The surface this antibody covers is a short run of helix and loop on a GIY-YIG domain-containing protein from a Calditrichota bacterium. It mixes exposed nonpolar side chains with asparagines and lysines.

The target sequence: MQTKKEIKEAYKSLRFRAGIFQIKNTLHERIYLQTTTDLDRAFNADLFKLNAGMHPNKLLQKDWNELGASNFEMTSYDELAVKDTLSPAEIQQELRALLEMHISELKNTEKLVY

The starting heavy and light variable domains: VH: EVQLVESGGGLVQPKGSLKLSCAASGFTFSKYWMNWVRQAPGKGLEWVARIQNKNNNYVTYYADSVKDRFTISRDDSQSMLYLQMNNLKTEDTAMYYCVRMDGAYWGQGTSVTVSS VL: DIQMTQSPASLSASVGETVTITCRASGNIDDDLAWFQQKQGKSPQLLVYNANLLEDGVPSRFSGSGSGTQYSLKINSLQPEDFGSYYCQHVDENSTTFGGGTKLEIK

A model of the two together, with the target as the first chain:
């Protein structure tokens, strides 16, 4: 059974699940990756922007408008192990590095990327 | 090629009503969320209202300053956006802009003056 | 809800100078911030979206930066056509908020 401290720490850990999320166009097999500081809520902001027509990735927005949401899958892609010694700026730097690594891997394996 | 053209502005007395229109062309209007934004003479920009598209159930939102007095609506078959303004106040005096949600396209505006 | 504080309210500069306009949010907005330019007598035009992405057709002398609660628009090597008013904007699920504006005048 979890102690009160362990429950508290698990809750704090869930609050700060930083990582990379994926939006995949399943019809064209094209992948959008982006960083988030909260994987549990990552898709709310991007889904809002896609529905509103204001997503920063213009090609993704175009495909979303033409194909509709049913042709897209939204999943967690990778999680960053966040240590309590990292500043918010350092976490962002680590997330950008992680994102760049995955984008490079996708391009090297001939995957289509947004 | 994208155009937003507002009309229906004019001079109106306090507590009066006015309906603004915006004709859209050059894009698939029915797929976009739309805003009204206003600018009082010599002042900054103020968001007024938003309407979502059909796939998002035409949900509307209003600035507190206009809530319960203004009604945003759309006619996707005619590519028209509307703003029904009731119980007008002098502080509603402004240029009113029709704006696509992404902010990329603005109309030229229609002027509303509320004065006794 | 989120308030946007833009500074300075006005700024005088000469052609060729570099200027910076700032926008501070009352809470974290996760780069959901746009910059608009409004020339006198004209409708606003989008310059920057998502904090640092240039809209198509906008000169590269414009750049956006910042994160969290503090954001900036930088204009390098001012041109005569850059004078006018500038506004930041944040879009929320329920509302849209503009900064108070910055009037950029020729010195």
């Amino acid at each position: 059974m979890q102690t009160k401290k362990e429950i508290k720490e698990a809750y704090k850990s869930l609050r700060f699940r930083a990582g990379i999320f994926q939006i995949k166009n399943t019809l064209h097999e094209r992948i959008y990756l982006q960083t988030t500081t909260d994987l549990d809520r990552a898709f709310n902001a991007d889904l809002f922007k896609l529905n509103a027509g204001m997503h920063p990735n213009k090609l993704l927005q175009k495909d979303w408008n033409e194909l509709g949401a049913s042709n897209f899958e939204m999943t967690s892609y990778d999680e960053l192990a966040v240590k309590d010694t990292l500043s918010p700026a350092e976490i962002q730097q680590e997330l950008r590095a992680l994102l760049e690594m995955h984008i490079s891997e996708l391009k090297n394996t001939e995957k289509l990327v947004y | 090629e994208v155009q937003l053209v507002e009309s229906g502005g004019g001079l109106v007395q306090p507590k009066g009503s006015l309906k603004l229109s915006c004709a859209a062309s050059g894009f698939t209007f029915s797929k976009y969320w739309m805003n009204w934004v206003r600018q009082a003479p010599g002042k900054g920009l103020e968001w007024v209202a938003r309407i979502q598209n059909k796939n998002n159930n035409y949900v509307t939102y209003y600035a507190d300053s206009v809530k319960d007095r203004f009604t945003i609506s759309r006619d996707d078959s005619q590519s028209m956006l509307y703003l029904q303004m009731n119980n007008l106040k002098t502080e509603d005096t402004a240029m009113y802009y029709c704006v696509r949600m992404d902010g990329a396209y603005w109309g030229q505006g229609t002027s509303v003056t509320v004065s006794s | 809800d989120i308030q946007m504080t833009q500074s300075p309210a006005s700024l005088s500069a000469s052609v060729g100078e570099t200027v910076t306009i700032t926008c501070r949010a009352s809470g974290n907005i996760d780069d959901d911030l746009a910059w608009f330019q409004q020339k006198q007598g004209k409708s606003p035009q989008l310059l920057v979206y998502n904090a640092n992405l240039l809209e198509d057709g906008v000169p590269s002398r414009f750049s956006g930066s910042g994160s969290g609660t503090q954001y900036s628009l930088k204009i390098n090597s001012l041109q005569p056509e850059d004078f006018g008013s500038y506004y930041c904007q944040h879009v929320d699920e329920n509302s849209t908020t503009f900064g108070g504006g910055t009037k950029l005048e020729i010195k």

Numbering runs sequentially along each chain, without an antibody scheme. All structures here are modeled, so every effect on binding is a prediction. Each variant is built on and compared with the reference, the best design so far.

At the start, heavy-chain Trp33 lies against target Phe48, Asn51 and Ala52, while heavy-chain Lys31 hydrogen-bonds to the backbone of target Asn65. The light chain reaches target Phe48, Lys49, Met54, Pro56 and Lys58.

Q: What comes of changing heavy-chain arginine 50 to histidine and asparagine 56 to arginine, with light-chain aspartate 32 to serine? The originals respectively graze target Phe48, rest on Asn51 and rest on Lys49.

A: The variant ranks far worse. His50 has no steady contact, the other two only skim their partners, and the salt bridge from light-chain Glu55 to target Lys58 disappears. The loosening probably costs rank, but no single edit can be blamed.

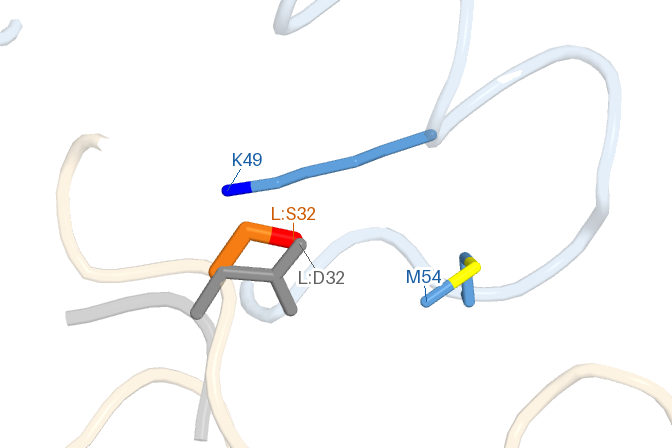
Light-chain aspartate 32 to serine near target Lys49 and Met54, with the old side chain gray, the new one orange and target residues blue. In every panel, a dashed line is a polar contact in that particular model; the discussion ignores those that don't recur across predictions.

Q: Heavy-chain Tyr32 brushes target Gly53 and Asn65. What about tyrosine 32 to aspartate?

A: The ranking is essentially unchanged, and the reference stays. Aspartate makes no steady contact, suggesting that the ring contributes little here.

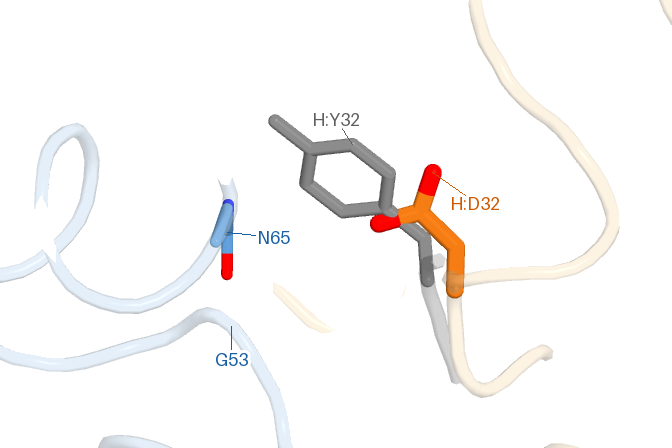
Heavy-chain tyrosine 32 to aspartate, with target Gly53 and Asn65.

Q: And heavy-chain tryptophan 33 to leucine, with light-chain tyrosine 49 to isoleucine and aspartate 92 to valine? Trp33 covers target Phe48, Asn51 and Ala52, bonding to the Asn51 backbone; Tyr49 meets Pro56 and Lys58; Asp92 grazes Phe48.

A: This ranks far worse, with no reliable placement of the antibody. Removing two interface rings at once may leave too little contact.

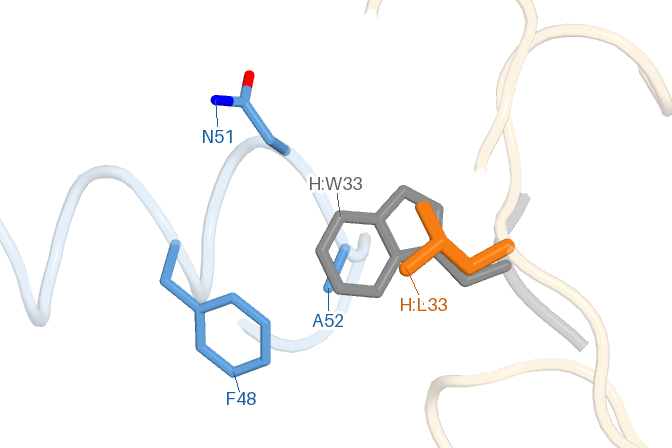
Heavy-chain tryptophan 33 to leucine, with target Phe48, Asn51 and Ala52.

Q: Light-chain Asn50 rests on target Pro56, and Asp92 skims Phe48. How do asparagine 50 to glycine and aspartate 92 to glutamate fare?

A: Together they rank worse. Glu92 still only skims, and glycine, lacking a side chain, scarcely reaches Pro56, which may explain the drop.

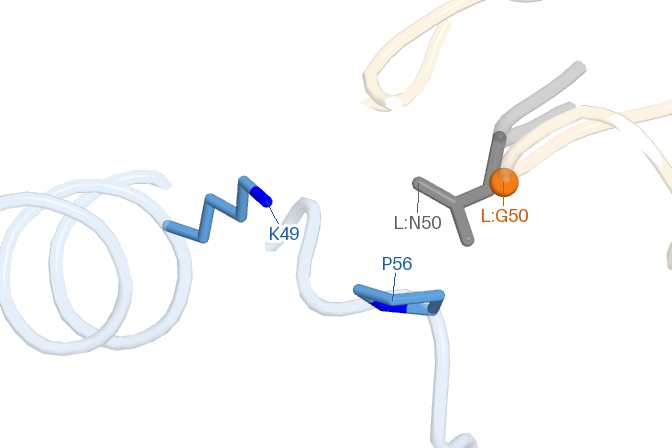
Light-chain asparagine 50 to glycine, with target Lys49 and Pro56.

Q: Heavy-chain Ala104 has no steady target contact. What follows from alanine 104 to arginine?

A: It ranks better and becomes the reference. Arginine sits near target Lys58, normally an unfavorable pairing of like charges, but light-chain Asp56 gains a salt bridge to that lysine. The benefit may be indirect.

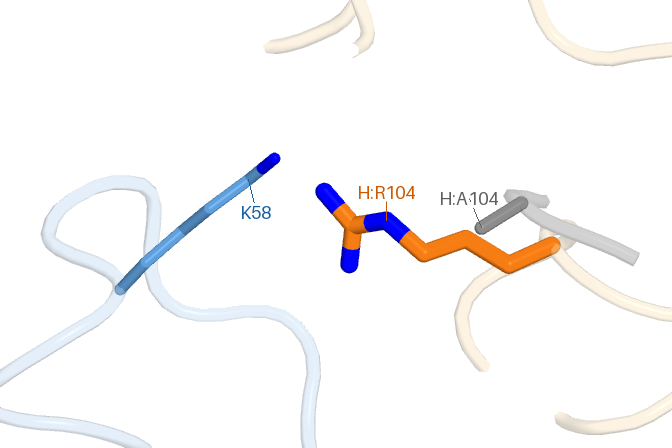
Heavy-chain alanine 104 to arginine, with target Lys58.

Q: What about light-chain aspartate 32 to glutamate, tyrosine 49 to phenylalanine and aspartate 92 to tyrosine? Asp32 now grazes target Lys49 and Met54, Tyr49 meets Pro56 and Lys58, and Asp92 brushes Phe48.

A: The trio ranks worse. Glu32 settles against Lys49 and Tyr92 remains marginal, while Phe49 keeps Pro56 but loses Lys58. The missing hydroxyl might matter, though it is not tested alone.

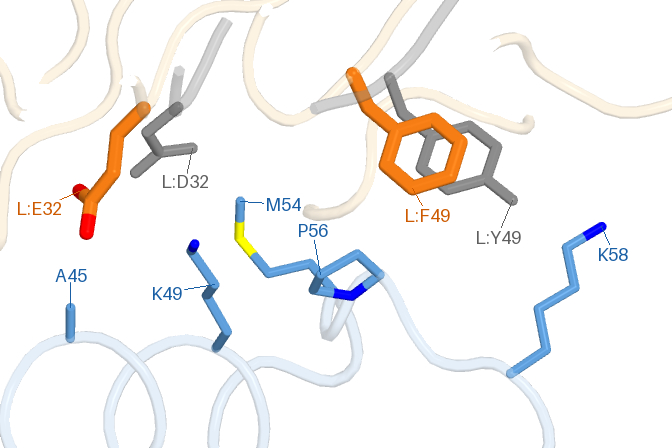
Light-chain tyrosine 49 to phenylalanine and aspartate 32 to glutamate, with target Ala45, Lys49, Met54, Pro56 and Lys58.

Q: Suppose heavy-chain aspartate 102 goes to glutamate, with light-chain tyrosine 49 to alanine and glutamate 55 to phenylalanine? Asp102 skims target Gly53 and Met54, while Tyr49 meets Pro56 and Lys58, and Glu55 salt-bridges to Lys58.

A: The result ranks far worse, and the model cannot settle on a pose. Stripping two partners from Lys58 is a plausible cause.

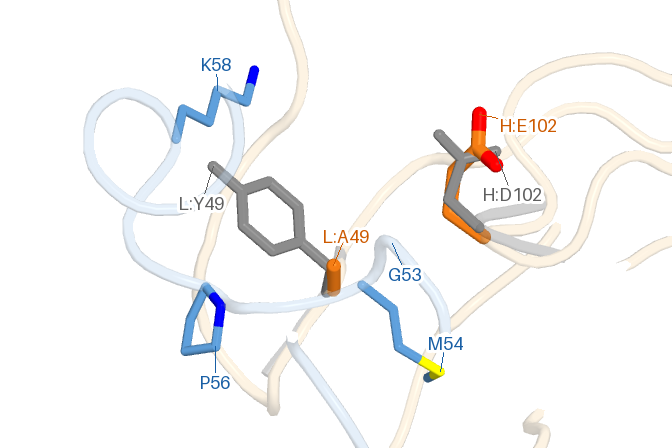
Heavy-chain aspartate 102 to glutamate and light-chain tyrosine 49 to alanine, laid onto the earlier pose, with target Gly53, Met54, Pro56 and Lys58.

Q: Light-chain Val91 nestles against target Phe48 and Met54. What does valine 91 to threonine do?

A: It ranks worse. Threonine keeps Met54 but loses Phe48. Its shape resembles valine's, so a hydroxyl replacing a methyl probably suits this nonpolar patch poorly.

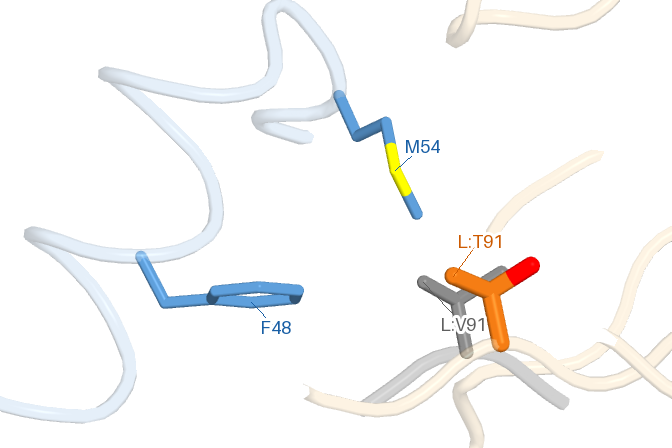
Light-chain valine 91 to threonine, with target Phe48 and Met54.

Q: What of heavy-chain aspartate 102 to asparagine, with light-chain asparagine 50 to leucine and aspartate 56 to asparagine? The originals respectively brush target Gly53 and Met54, rest on Pro56 and salt-bridge to Lys58.

A: They rank far worse and yield no trustworthy pose. Losing two negative charges near a lysine-bearing surface may contribute.

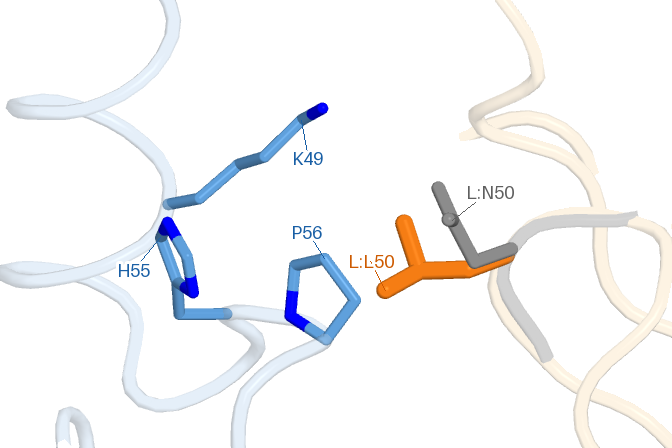
Light-chain asparagine 50 to leucine, laid onto the earlier pose, with target Lys49, His55 and Pro56.

Q: Light-chain Asp32 lightly touches target Lys49 and Met54. How does aspartate 32 to isoleucine fare?

A: This one ranks worse. Isoleucine lies against Lys49, but heavy-chain Met101 leaves target Met54 and light-chain Tyr49 leaves Lys58. The local gain apparently fails to offset changes elsewhere.

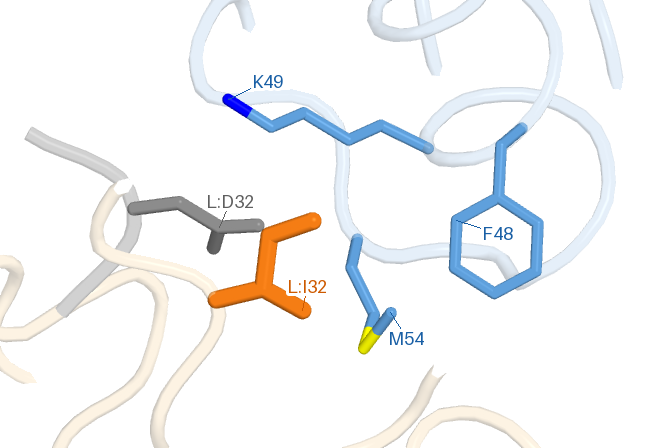
Light-chain aspartate 32 to isoleucine, with target Phe48, Lys49 and Met54.

Q: What about heavy-chain tryptophan 33 to leucine alone? The ring covers target Phe48, Asn51 and Ala52 and bonds to the Asn51 backbone.

A: Alone, it ranks worse. Leucine retains Phe48 and Asn51 but loses Ala52 and the hydrogen bond, despite new contacts from heavy-chain Asp102 and Arg104. Tryptophan's broad face and ring NH likely fit better.

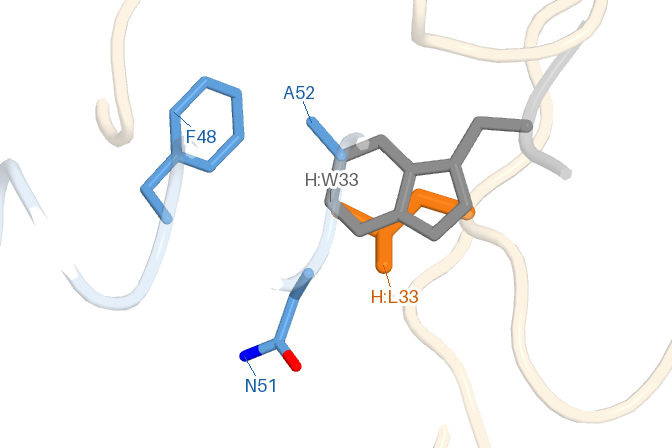
Heavy-chain tryptophan 33 to leucine, with target Phe48, Asn51 and Ala52.

Q: Heavy-chain Tyr32 grazes target Asn65, and light-chain Asn94 has no steady contact. What follows from tyrosine 32 to arginine and asparagine 94 to serine?

A: The pair ranks better and carries forward. Arg32 only brushes Gly53 and Asn65, and Ser94 stays clear. Heavy-chain Lys31 and Asp102 gain bonds to the backbones of target Glu66 and Ala52, while Trp33 loses its bond. These shifts do not clearly explain the gain.

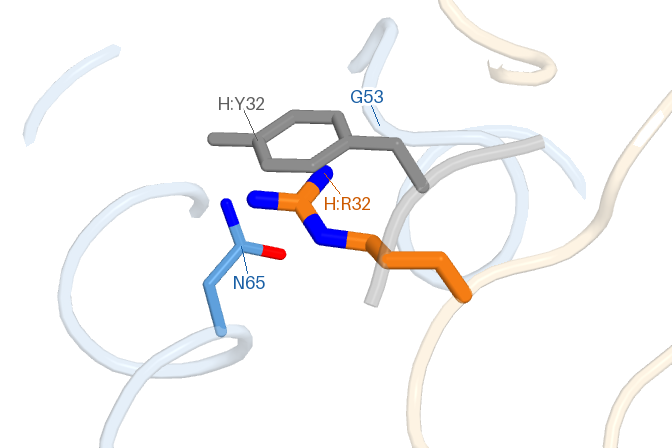
Heavy-chain tyrosine 32 to arginine, with target Gly53 and Asn65.

Q: And heavy-chain lysine 31 to aspartate, with light-chain aspartate 32 to leucine and valine 91 to proline? Lys31 bonds to the target Glu66 backbone, Asp32 now salt-bridges to Lys49, and Val91 contacts Phe48 and Met54.

A: The variant ranks better, giving a new reference with a shifted pose. Asp31 lies along target Gly68, Ala69 and Ser70, hydrogen-bonding to the latter two backbones and the serine side chain. Leu32 covers Lys49 and Met54, Pro91 keeps valine's partners, and heavy-chain Arg32 bonds to the Asn65 backbone. A carboxylate suits a loop offering NH and hydroxyl donors, though all three edits share the credit.

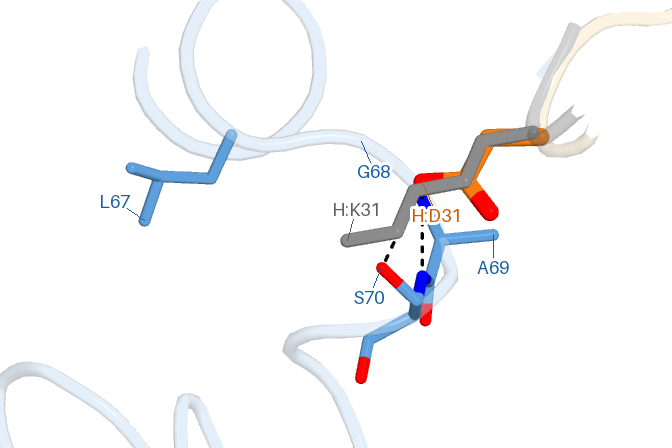
Heavy-chain lysine 31 to aspartate, the old binder laid onto the new pose, with target Leu67, Gly68, Ala69 and Ser70.

Q: What about heavy-chain asparagine 56 to glutamine, with light-chain tyrosine 49 to serine and serine 94 to aspartate? In this pose Asn56 skims target Leu47, Tyr49 skims Gly53, and Ser94 has no steady partner.

A: These rank better too, and become the reference. Gln56 rests on Leu47, perhaps through its extra length, and light-chain Pro91 adds target Ala52. Ser49 still skims Gly53 and Asp94 stays clear. The tyrosine seems dispensable once away from Pro56 and Lys58.

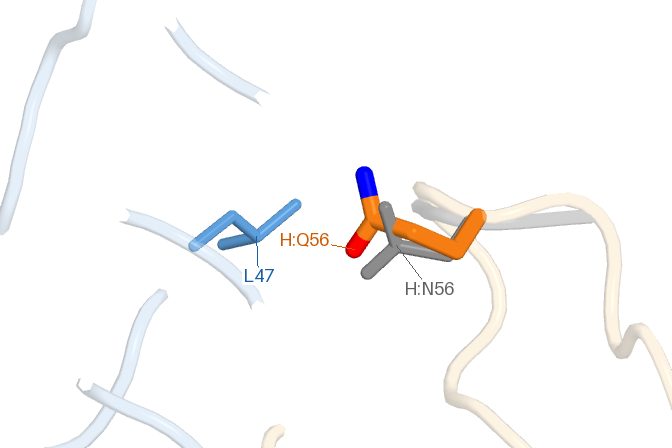
Heavy-chain asparagine 56 to glutamine, with target Leu47.

Q: Heavy-chain Asp31 engages the target's Gly68 to Ser70 loop. What does aspartate 31 to histidine do?

A: It ranks far worse. The pose shifts, histidine bonds to the Asn65 backbone instead, and heavy-chain Arg32 loses its backbone bonds to target Trp64 and Asn65. This single edit suggests that aspartate anchors the arrangement.

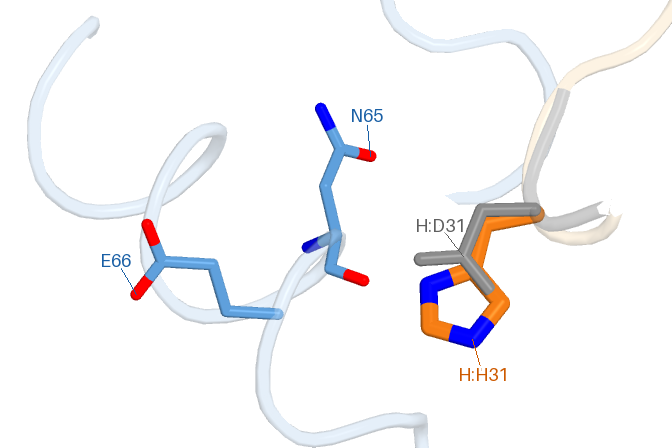
Heavy-chain aspartate 31 to histidine, the old binder laid onto the new pose, with target Asn65 and Glu66.

Q: What of heavy-chain aspartate 31 to glutamate and arginine 100 to histidine, with light-chain proline 91 to lysine? Asp31 holds that loop, Arg100 grazes target Asn65, and Pro91 contacts Phe48, Ala52 and Met54.

A: The combination ranks far worse. Glu31 keeps part of the loop bonding, His100 has no steady contact, and Lys91 bonds to the Ala52 backbone but loses Phe48. A charge in that nonpolar patch may be costly.

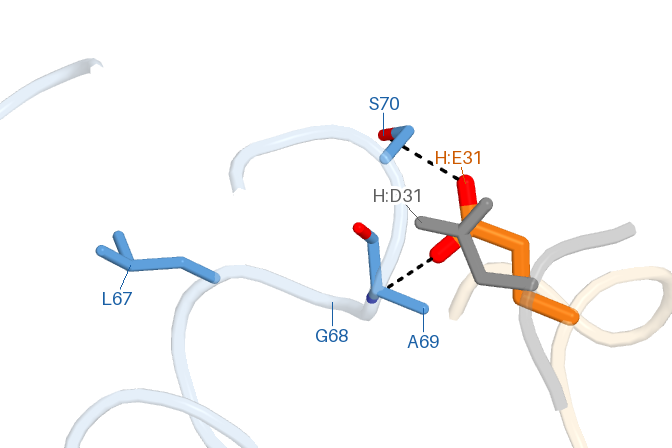
Heavy-chain aspartate 31 to glutamate, with target Leu67, Gly68, Ala69 and Ser70.

Q: And heavy-chain aspartate 31 to glutamate and arginine 104 to glycine, with light-chain aspartate 56 to asparagine? Asp31 holds the loop, Arg104 brushes target Asn65, and Asp56 now lacks a steady partner.

A: This ranks worse. Gly104 and Asn56 make no steady contact, and Glu31 again misses the Ser70 backbone bond. Glutamate may be too long, though the other edits could contribute.

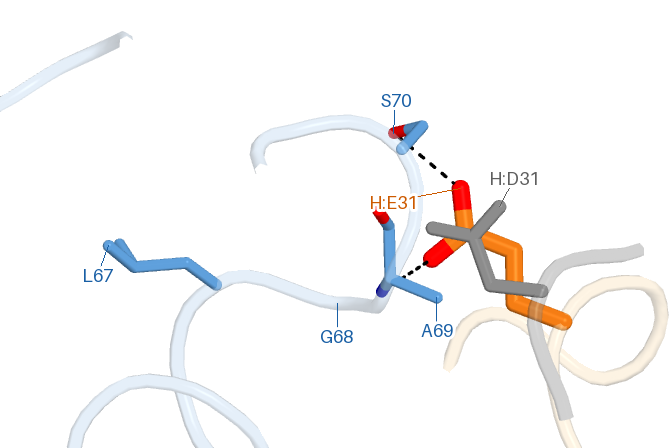
Heavy-chain aspartate 31 to glutamate, with target Leu67, Gly68, Ala69 and Ser70.

Q: What about heavy-chain aspartate 31 to lysine, with light-chain alanine 34 to phenylalanine and proline 91 to arginine? Asp31 holds the loop, Ala34 grazes target Met54, and Pro91 contacts Phe48, Ala52 and Met54.

A: The variant ranks far worse. The pose shifts, Lys31 trades the loop for the Asn65 backbone, Phe34 only grazes Met54, and Arg91 keeps Met54 alone. Weakening both the loop anchor and the nonpolar contact is the likely reason.

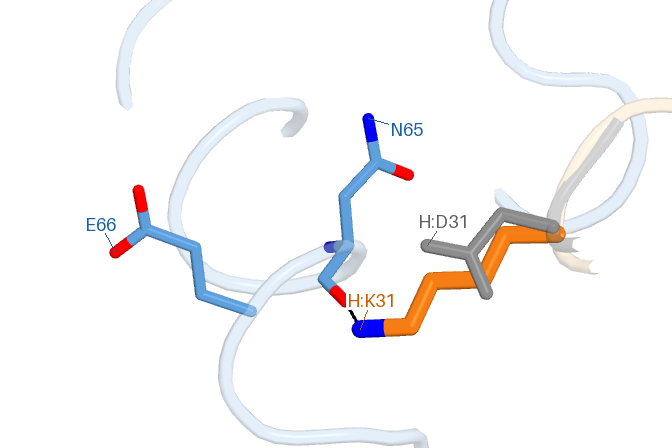
Heavy-chain aspartate 31 to lysine, the old binder laid onto the new pose, with target Asn65 and Glu66.

The best design is therefore the variant that introduces heavy-chain Gln56. It ranks far better than the start and has a confidently predicted interface. It carries heavy-chain Asp31, Arg32, Gln56 and Arg104, with light-chain Leu32, Ser49, Pro91 and Asp94.

Its sequence: VH: EVQLVESGGGLVQPKGSLKLSCAASGFTFSDRWMNWVRQAPGKGLEWVARIQNKNQNYVTYYADSVKDRFTISRDDSQSMLYLQMNNLKTEDTAMYYCVRMDGRYWGQGTSVTVSS VL: DIQMTQSPASLSASVGETVTITCRASGNIDDLLAWFQQKQGKSPQLLVSNANLLEDGVPSRFSGSGSGTQYSLKINSLQPEDFGSYYCQHPDEDSTTFGGGTKLEIK

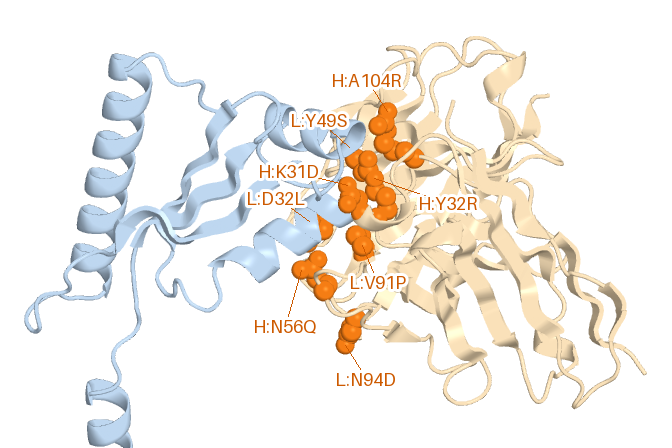
The final complex, with the target pale blue, the binder pale orange and side chains differing from the start as orange spheres.

For this target, the predictions favor a short carboxylate at heavy-chain 31 to meet the Gly68 to Ser70 loop, beside an arginine at 32 donating bonds to the target Trp64 and Asn65 backbones. They favor heavy-chain tryptophan at 33 across target Leu47, Phe48 and Asn51, supported by Gln56, Met101 and the backbone of Asp102. On the light chain, they favor a compact nonpolar residue at 91 against target Phe48, Ala52 and Met54. Light-chain Leu32 covers target Lys49 and Met54, Asn50 bonds to the Met54 and His55 backbones, and Leu53 rests on Lys58, though none is shown to help by itself.

The predictions discourage histidine or lysine at heavy-chain 31 in the final pose, leucine at heavy-chain 33, and polar or charged side chains at light-chain 91. Single edits support the warnings about histidine 31, leucine 33 and threonine 91; the rest come from combined edits and are less certain.